The target was a DUF3349 domain-containing protein from Limnothrix. Its site was a mostly helical surface where acidic side chains lay beside nonpolar and aromatic ones.

Target sequence: MLLPPAIRDYVKAQFPIEQQETVLGILVNYPQDPAATAHTEQVLMAALTLAGGNLGQLKAYVEVAIEDEAELLGWAAAEGMHP

Starting nanobody (VHH): QVQLQESGGGLVQAGGSLRLSCAASGTISGIYLSGWYRQAPGKEREFVATITSGGNTYYADSVKGRFTISRDNAKNTVYLQMNSLKPEDTAVYYCAVLVRSGDSGSYWGQGTQVTVSS

Structure prediction before any mutation:
Amino acid sequence: MLLPPAIRDYVKAQFPIEQQETVLGILVNYPQDPAATAHTEQVLMAALTLAGGNLGQLKAYVEVAIEDEAELLGWAAAEGMHP
Amino acid sequence: QVQLQESGGGLVQAGGSLRLSCAASGTISGIYLSGWYRQAPGKEREFVATITSGGNTYYADSVKGRFTISRDNAKNTVYLQMNSLKPEDTAVYYCAVLVRSGDSGSYWGQGTQVTVSS
Repeated sequence: MLLPPAIRDYVKAQFPIEQQETVLGILVNYPQDPAATAHTEQVLMAALTLAGGNLGQLKAYVEVAIEDEAELLGWAAAEGMHP
Repeated sequence: QVQLQESGGGLVQAGGSLRLSCAASGTISGIYLSGWYRQAPGKEREFVATITSGGNTYYADSVKGRFTISRDNAKNTVYLQMNSLKPEDTAVYYCAVLVRSGDSGSYWGQGTQVTVSS
């Protein structure tokens, strides 16, 4: 499974090397709509950014995203992931 | 609107235990996840534990095996059982919830101090 460069680069920069395969595996297995690839990338980047390099947090936010992607995106925007 | 009230903090000897509670009140249609975070003086706030709507639990490596997150859905309350406490666990502990309602956002408590003396 090919993940976009932006996602792979973020994982490489923010997660410990020993966790990177696990992180990539979680993201590769995320349910995808082939008609909405850009949306899925936005959701995955939001979950990664909210997680802040913490694997447990990533797992939790991926669970939220599977349940309600729009809510996760709203939280990422509202929580000031960037000013 | 959701209001969070932490309790159970205090001063404890190393090796001791504390149980933190976080009671949520207000208009709550559902919770995506609940969690505990902590901030020691001069440090950034860090993740401690989360429990998701599905009941899955996740922990920071530094507390795994010593801390247990749980919840009582009937009381809208989440707990953190902290065992084998160390001086490095000294921090202000915050609870946070992600709610499903139309006024949703993350909600944070005001924090409860945990101090572990050697």

All structures and outcomes here were computed predictions, not laboratory measurements. Numbering runs sequentially along each chain, not by an antibody scheme.

At the start, the binder's CDR2 gathered around target E63, while its CDR1 and CDR3 covered target V64, E67, E71 and W75. Framework residues Y37 and F47 met target Q57. Each candidate made swaps in the baseline, the best binder so far, and was compared with it.

N56D in CDR2 sent predicted binding sharply downward. N56 had rested against target E63 and hydrogen-bonded to it, whereas the variant could not be placed reliably. Setting one carboxylate beside another probably caused repulsion.

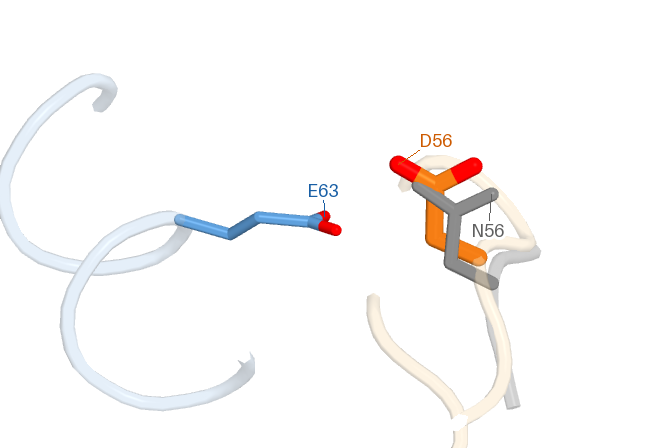
N56D is shown near target E63, with the old side chain gray, the new one orange and the target blue. In every panel, a dashed line is a polar contact in that particular model; the text goes by what most predictions agree on, which may be fewer bonds.

After L98V in CDR3, the modelled complex stayed about as stable as before. The shorter side chain kept target W75 and traded V64 for P83. Contacts gained and lost elsewhere may have balanced out, and the baseline kept leucine.

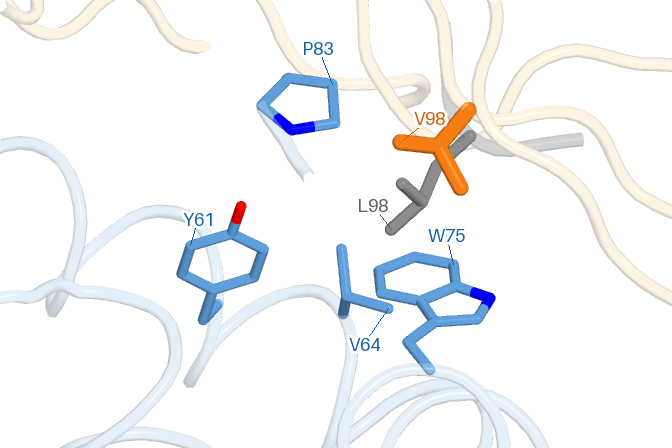
L98V is shown with target Y61, V64, W75 and P83.

Evaluated next, L98Y helped predicted binding and entered the baseline. Tyrosine lost leucine's contact with target V64 but stayed against W75, which binder Y32 and L33 now also reached as S106 let go. Closer gathering around the tryptophan ring may explain the gain.

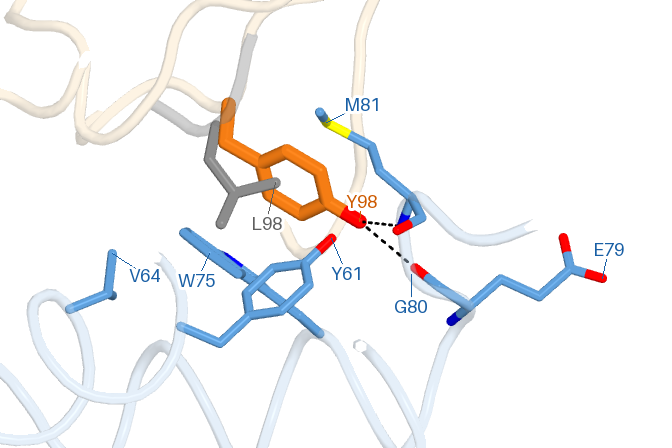
L98Y is shown with target Y61, V64, W75, E79, G80 and M81.

With D103P in CDR3, the binder was predicted to hold the target about as firmly. D103 had only grazed target E71, and proline made no lasting contact. The salt bridge from binder R100 to target E67 disappeared without evident cost. The swap was not kept.

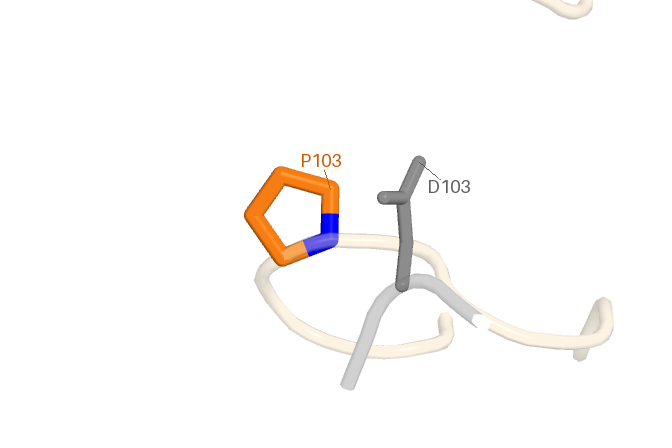
D103P is shown with no target residue close enough to draw.

For Y58H in CDR2, computed binding went steeply downward. Y58 had lain across target G56, K59 and A60 and hydrogen-bonded to E63. Histidine yielded no dependable binding arrangement, perhaps because its smaller ring could not both cover that patch and reach the glutamate.

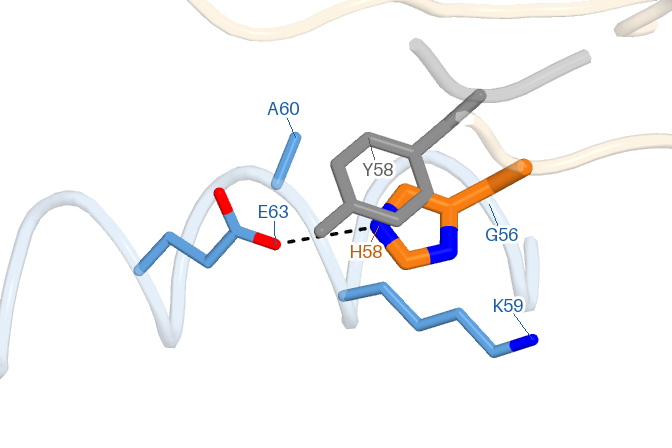
Y58H is shown with target G56, K59, A60 and E63.

Owing to S101R in CDR3, the modelled complex strengthened, and the swap was carried forward. Serine had made no consistent contact, and arginine only brushed target E71. So light a touch explains little, although added positive charge plausibly suited this acidic surface.

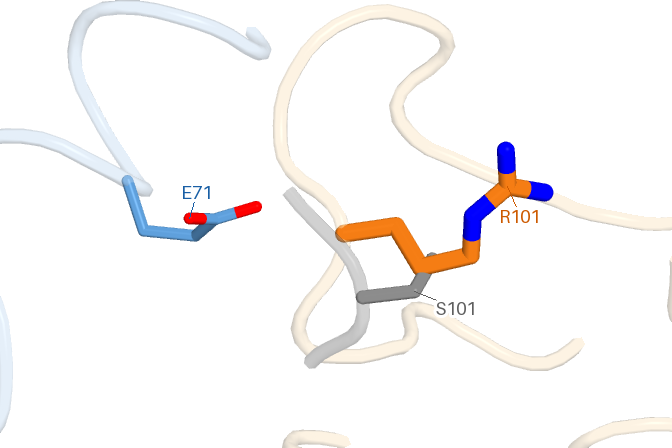
S101R is shown with target E71.

On evaluation, T52L in CDR2 hurt predicted binding. Threonine had touched target A60 and E63, hydrogen-bonding to the latter, while leucine merely leaned on E63. Among other shifts, binder Y32 moved its hydrogen bond from target D68 to E67, and binder L33 left target Y61. Either the lost hydroxyl or the wider rearrangement could have been responsible.

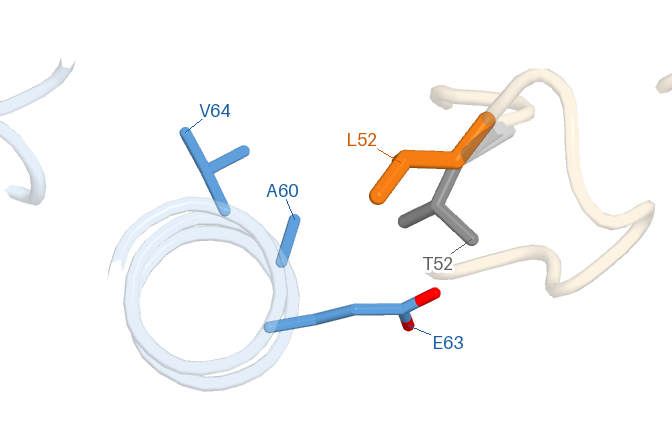
T52L is shown with target A60, E63 and V64.

With D103P, tried again on the baseline containing R101, the binder was predicted to hold the target less firmly. Neither residue at position 103 engaged the target consistently, so the contacts did not explain why a previously neutral swap now carried a cost.

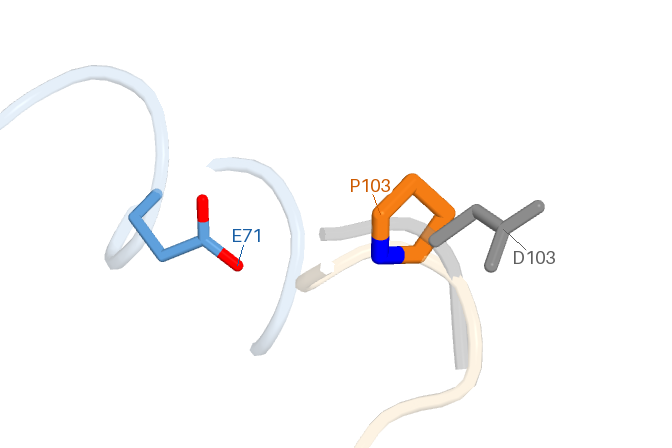
D103P is shown with target E71.

The reversal Y98L moved predicted binding in neither direction. Tyrosine had by now settled against target Y61 and W75; leucine met W75 and P83, and binder Y32 lost W75. Tyrosine's earlier advantage thus seemed to depend on the surrounding sequence, though it remained in the baseline.

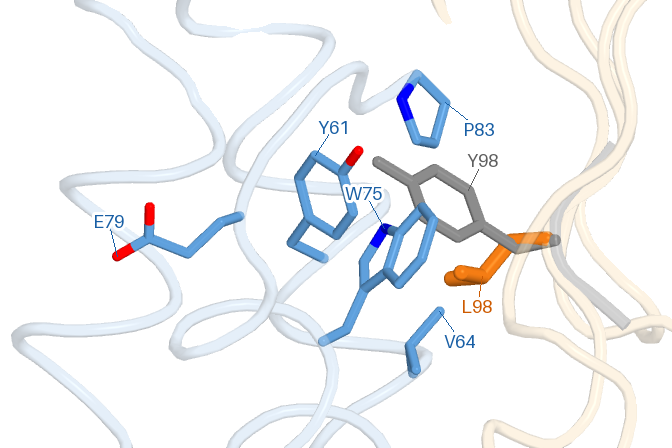
Y98L is shown with target Y61, V64, W75, E79 and P83.

Owing to S53G and Y58T in CDR2, together with V99L and S106Y in CDR3, the modelled complex weakened greatly and had no reliable geometry. The swaps removed Y58's ring and the hydroxyl through which S53 bonded to target E67, whereas V99 and S106 had only skimmed the target. Losing Y58 was a likely cause, but this candidate did not isolate it.

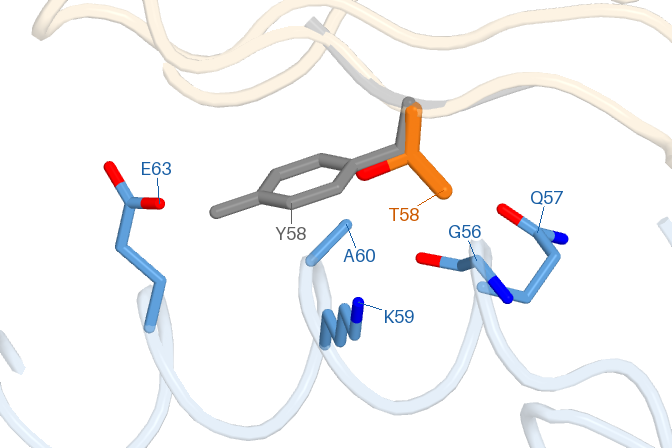
Y58T is overlaid on the earlier design's pose, with target G56, Q57, K59, A60 and E63.

Binding was evaluated for T52I, G54P and Y58N in CDR2 plus G102W in CDR3, which together hurt it severely in the prediction. No convincing placement emerged. T52 and Y58 had both hydrogen-bonded to target E63, while the glycines had scarcely made contact. Disruption around E63 was plausible, though replacing flexible glycines could also have strained the loops.

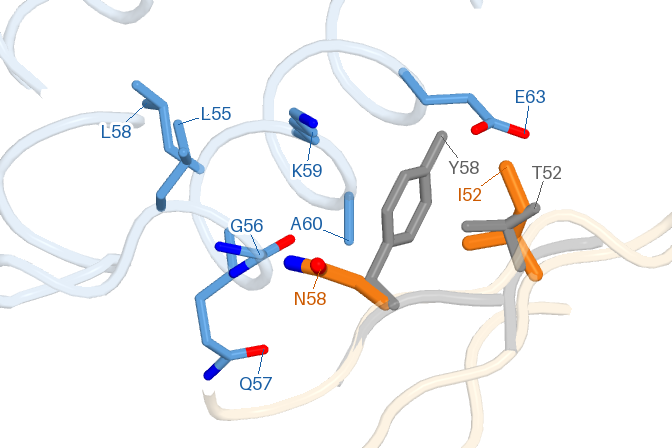
Y58N and T52I are overlaid on the earlier design's pose, with target L55, G56, Q57, L58, K59, A60 and E63.

With T52Y, S53N, G102F and S106R, the binder's expected hold was about as firm as before. Y52 lay against target E63 and V64 and hydrogen-bonded to E67, while N53 lost serine's bond to that glutamate. In CDR3, F102 found no stable partner and R106 formed a salt bridge with target E79. Gains may have offset losses, and the baseline was unchanged.

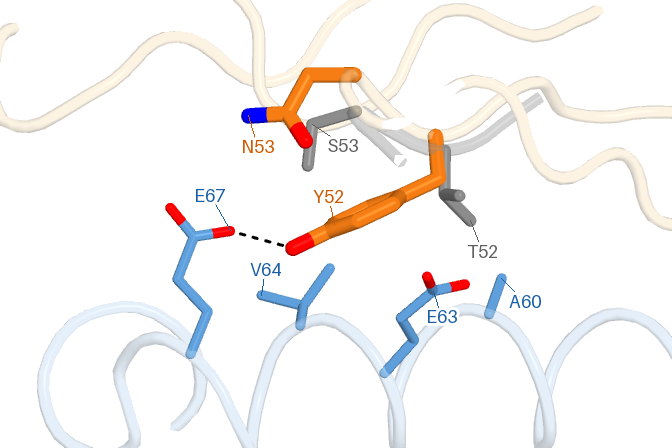
T52Y and S53N are shown with target A60, E63, V64 and E67.

Y32D in CDR1 drove predicted binding far downward, leaving the binder's position uncertain. Tyrosine had nestled among target E67, D68, E71 and W75, with a hydrogen bond to D68. Aspartate removed the ring and probably faced repulsion from that acidic cluster.

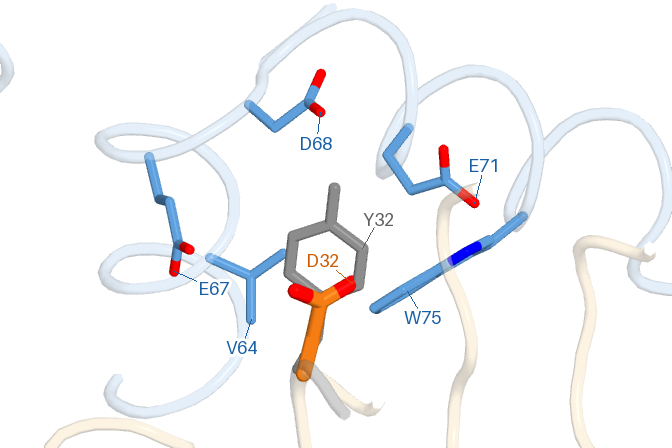
Y32D is overlaid on the earlier design's pose, with target V64, E67, D68, E71 and W75.

Owing to Y58F, the computed complex weakened drastically and could not be modelled with confidence. Phenylalanine retained the ring that had covered target G56, K59 and A60, lacking only the hydroxyl that bonded to E63. Alongside the histidine result, this suggested that the position needed a hydrogen-bond donor at tyrosine's full reach.

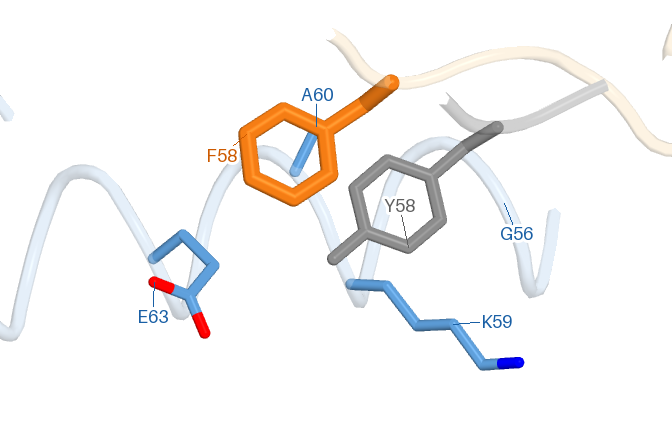
Y58F is shown with target G56, K59, A60 and E63.

Evaluated together, Y32R, T52L, V99L and D103P helped predicted binding, and all joined the baseline. R32 gave up tyrosine's bond to target D68 but formed salt bridges with E67 and E71 while lying along V64 and W75. L52 lost threonine's hydrogen bond yet covered target A60, E63 and V64. L99 made only glancing contact, and P103 nothing persistent. Elsewhere, binder Y98 and S106 gained hydrogen bonds to target E79, while binder S53 and L33 released target E67 and V64, respectively. Charge pairing by R32 was an appealing explanation, but no swap could be credited individually. Notably, T52L and D103P had each been unfavorable alone on the same baseline.

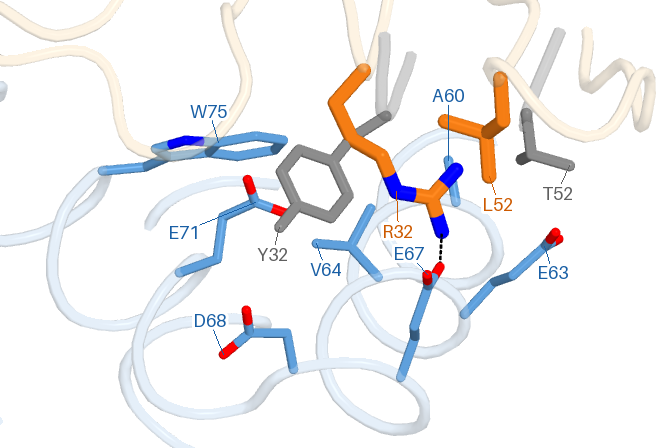
Y32R and T52L are shown with target A60, E63, V64, E67, D68, E71 and W75.

With G102S in CDR3, the binder held the target about as firmly in the model. Glycine had made no sustained contact and serine only grazed target W75, consistent with a peripheral position. The swap was not adopted.

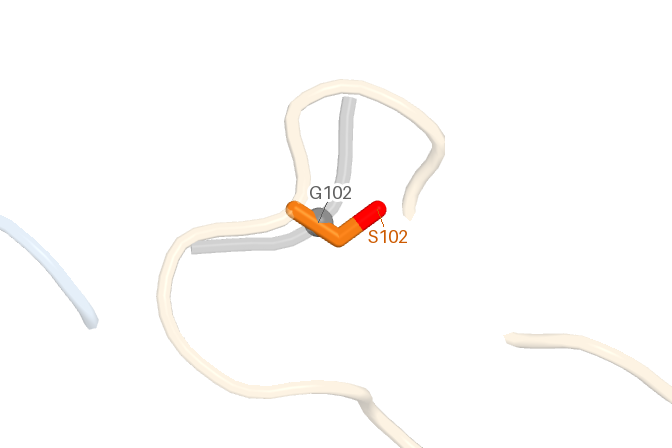
G102S is shown with no target residue near enough to draw.

The best design overall carried Y32R, T52L, L98Y, V99L, S101R and D103P. It was predicted to bind far better than the start, with a confidently modelled interface.

Final sequence: QVQLQESGGGLVQAGGSLRLSCAASGTISGIRLSGWYRQAPGKEREFVATILSGGNTYYADSVKGRFTISRDNAKNTVYLQMNSLKPEDTAVYYCAVYLRRGPSGSYWGQGTQVTVSS

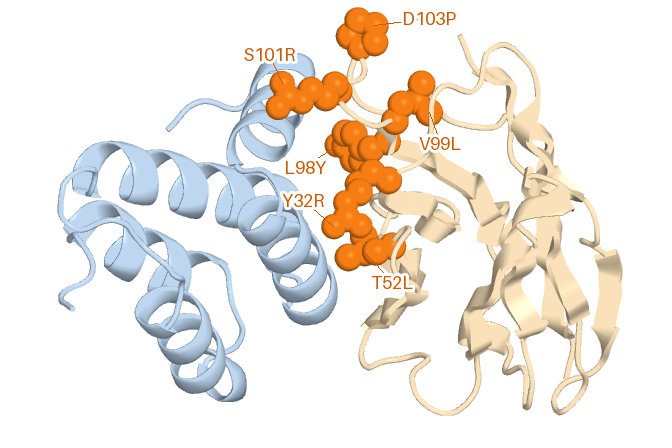
The whole final complex is shown with the target pale blue, the binder pale orange and the side chains that differ from the start as orange spheres.

Overall, the predictions favored a binder that met this target's acidic residues with hydrogen-bond donors and positive charge while covering the nonpolar surface between them. In CDR2, that meant tyrosine at 58 and neutral asparagine at 56, both bonded to target E63. Around target E67 and E71, the favored design placed arginines at 32 and 100 for salt bridges, with R101 bonding to E71 through its backbone. Binder L33 and Y98 covered target Y61 and W75, although leucine also served at 98 in one setting, and binder Y98 and S106 bonded to target E79. Framework Y37, F47 and D61 also met the target but were never varied.

The predictions argued against aspartate at binder positions 32 and 56, and against every replacement tried for Y58, even phenylalanine. Leucine at 52 and proline at 103 were favored only as part of a combination, so neither should be expected to help alone.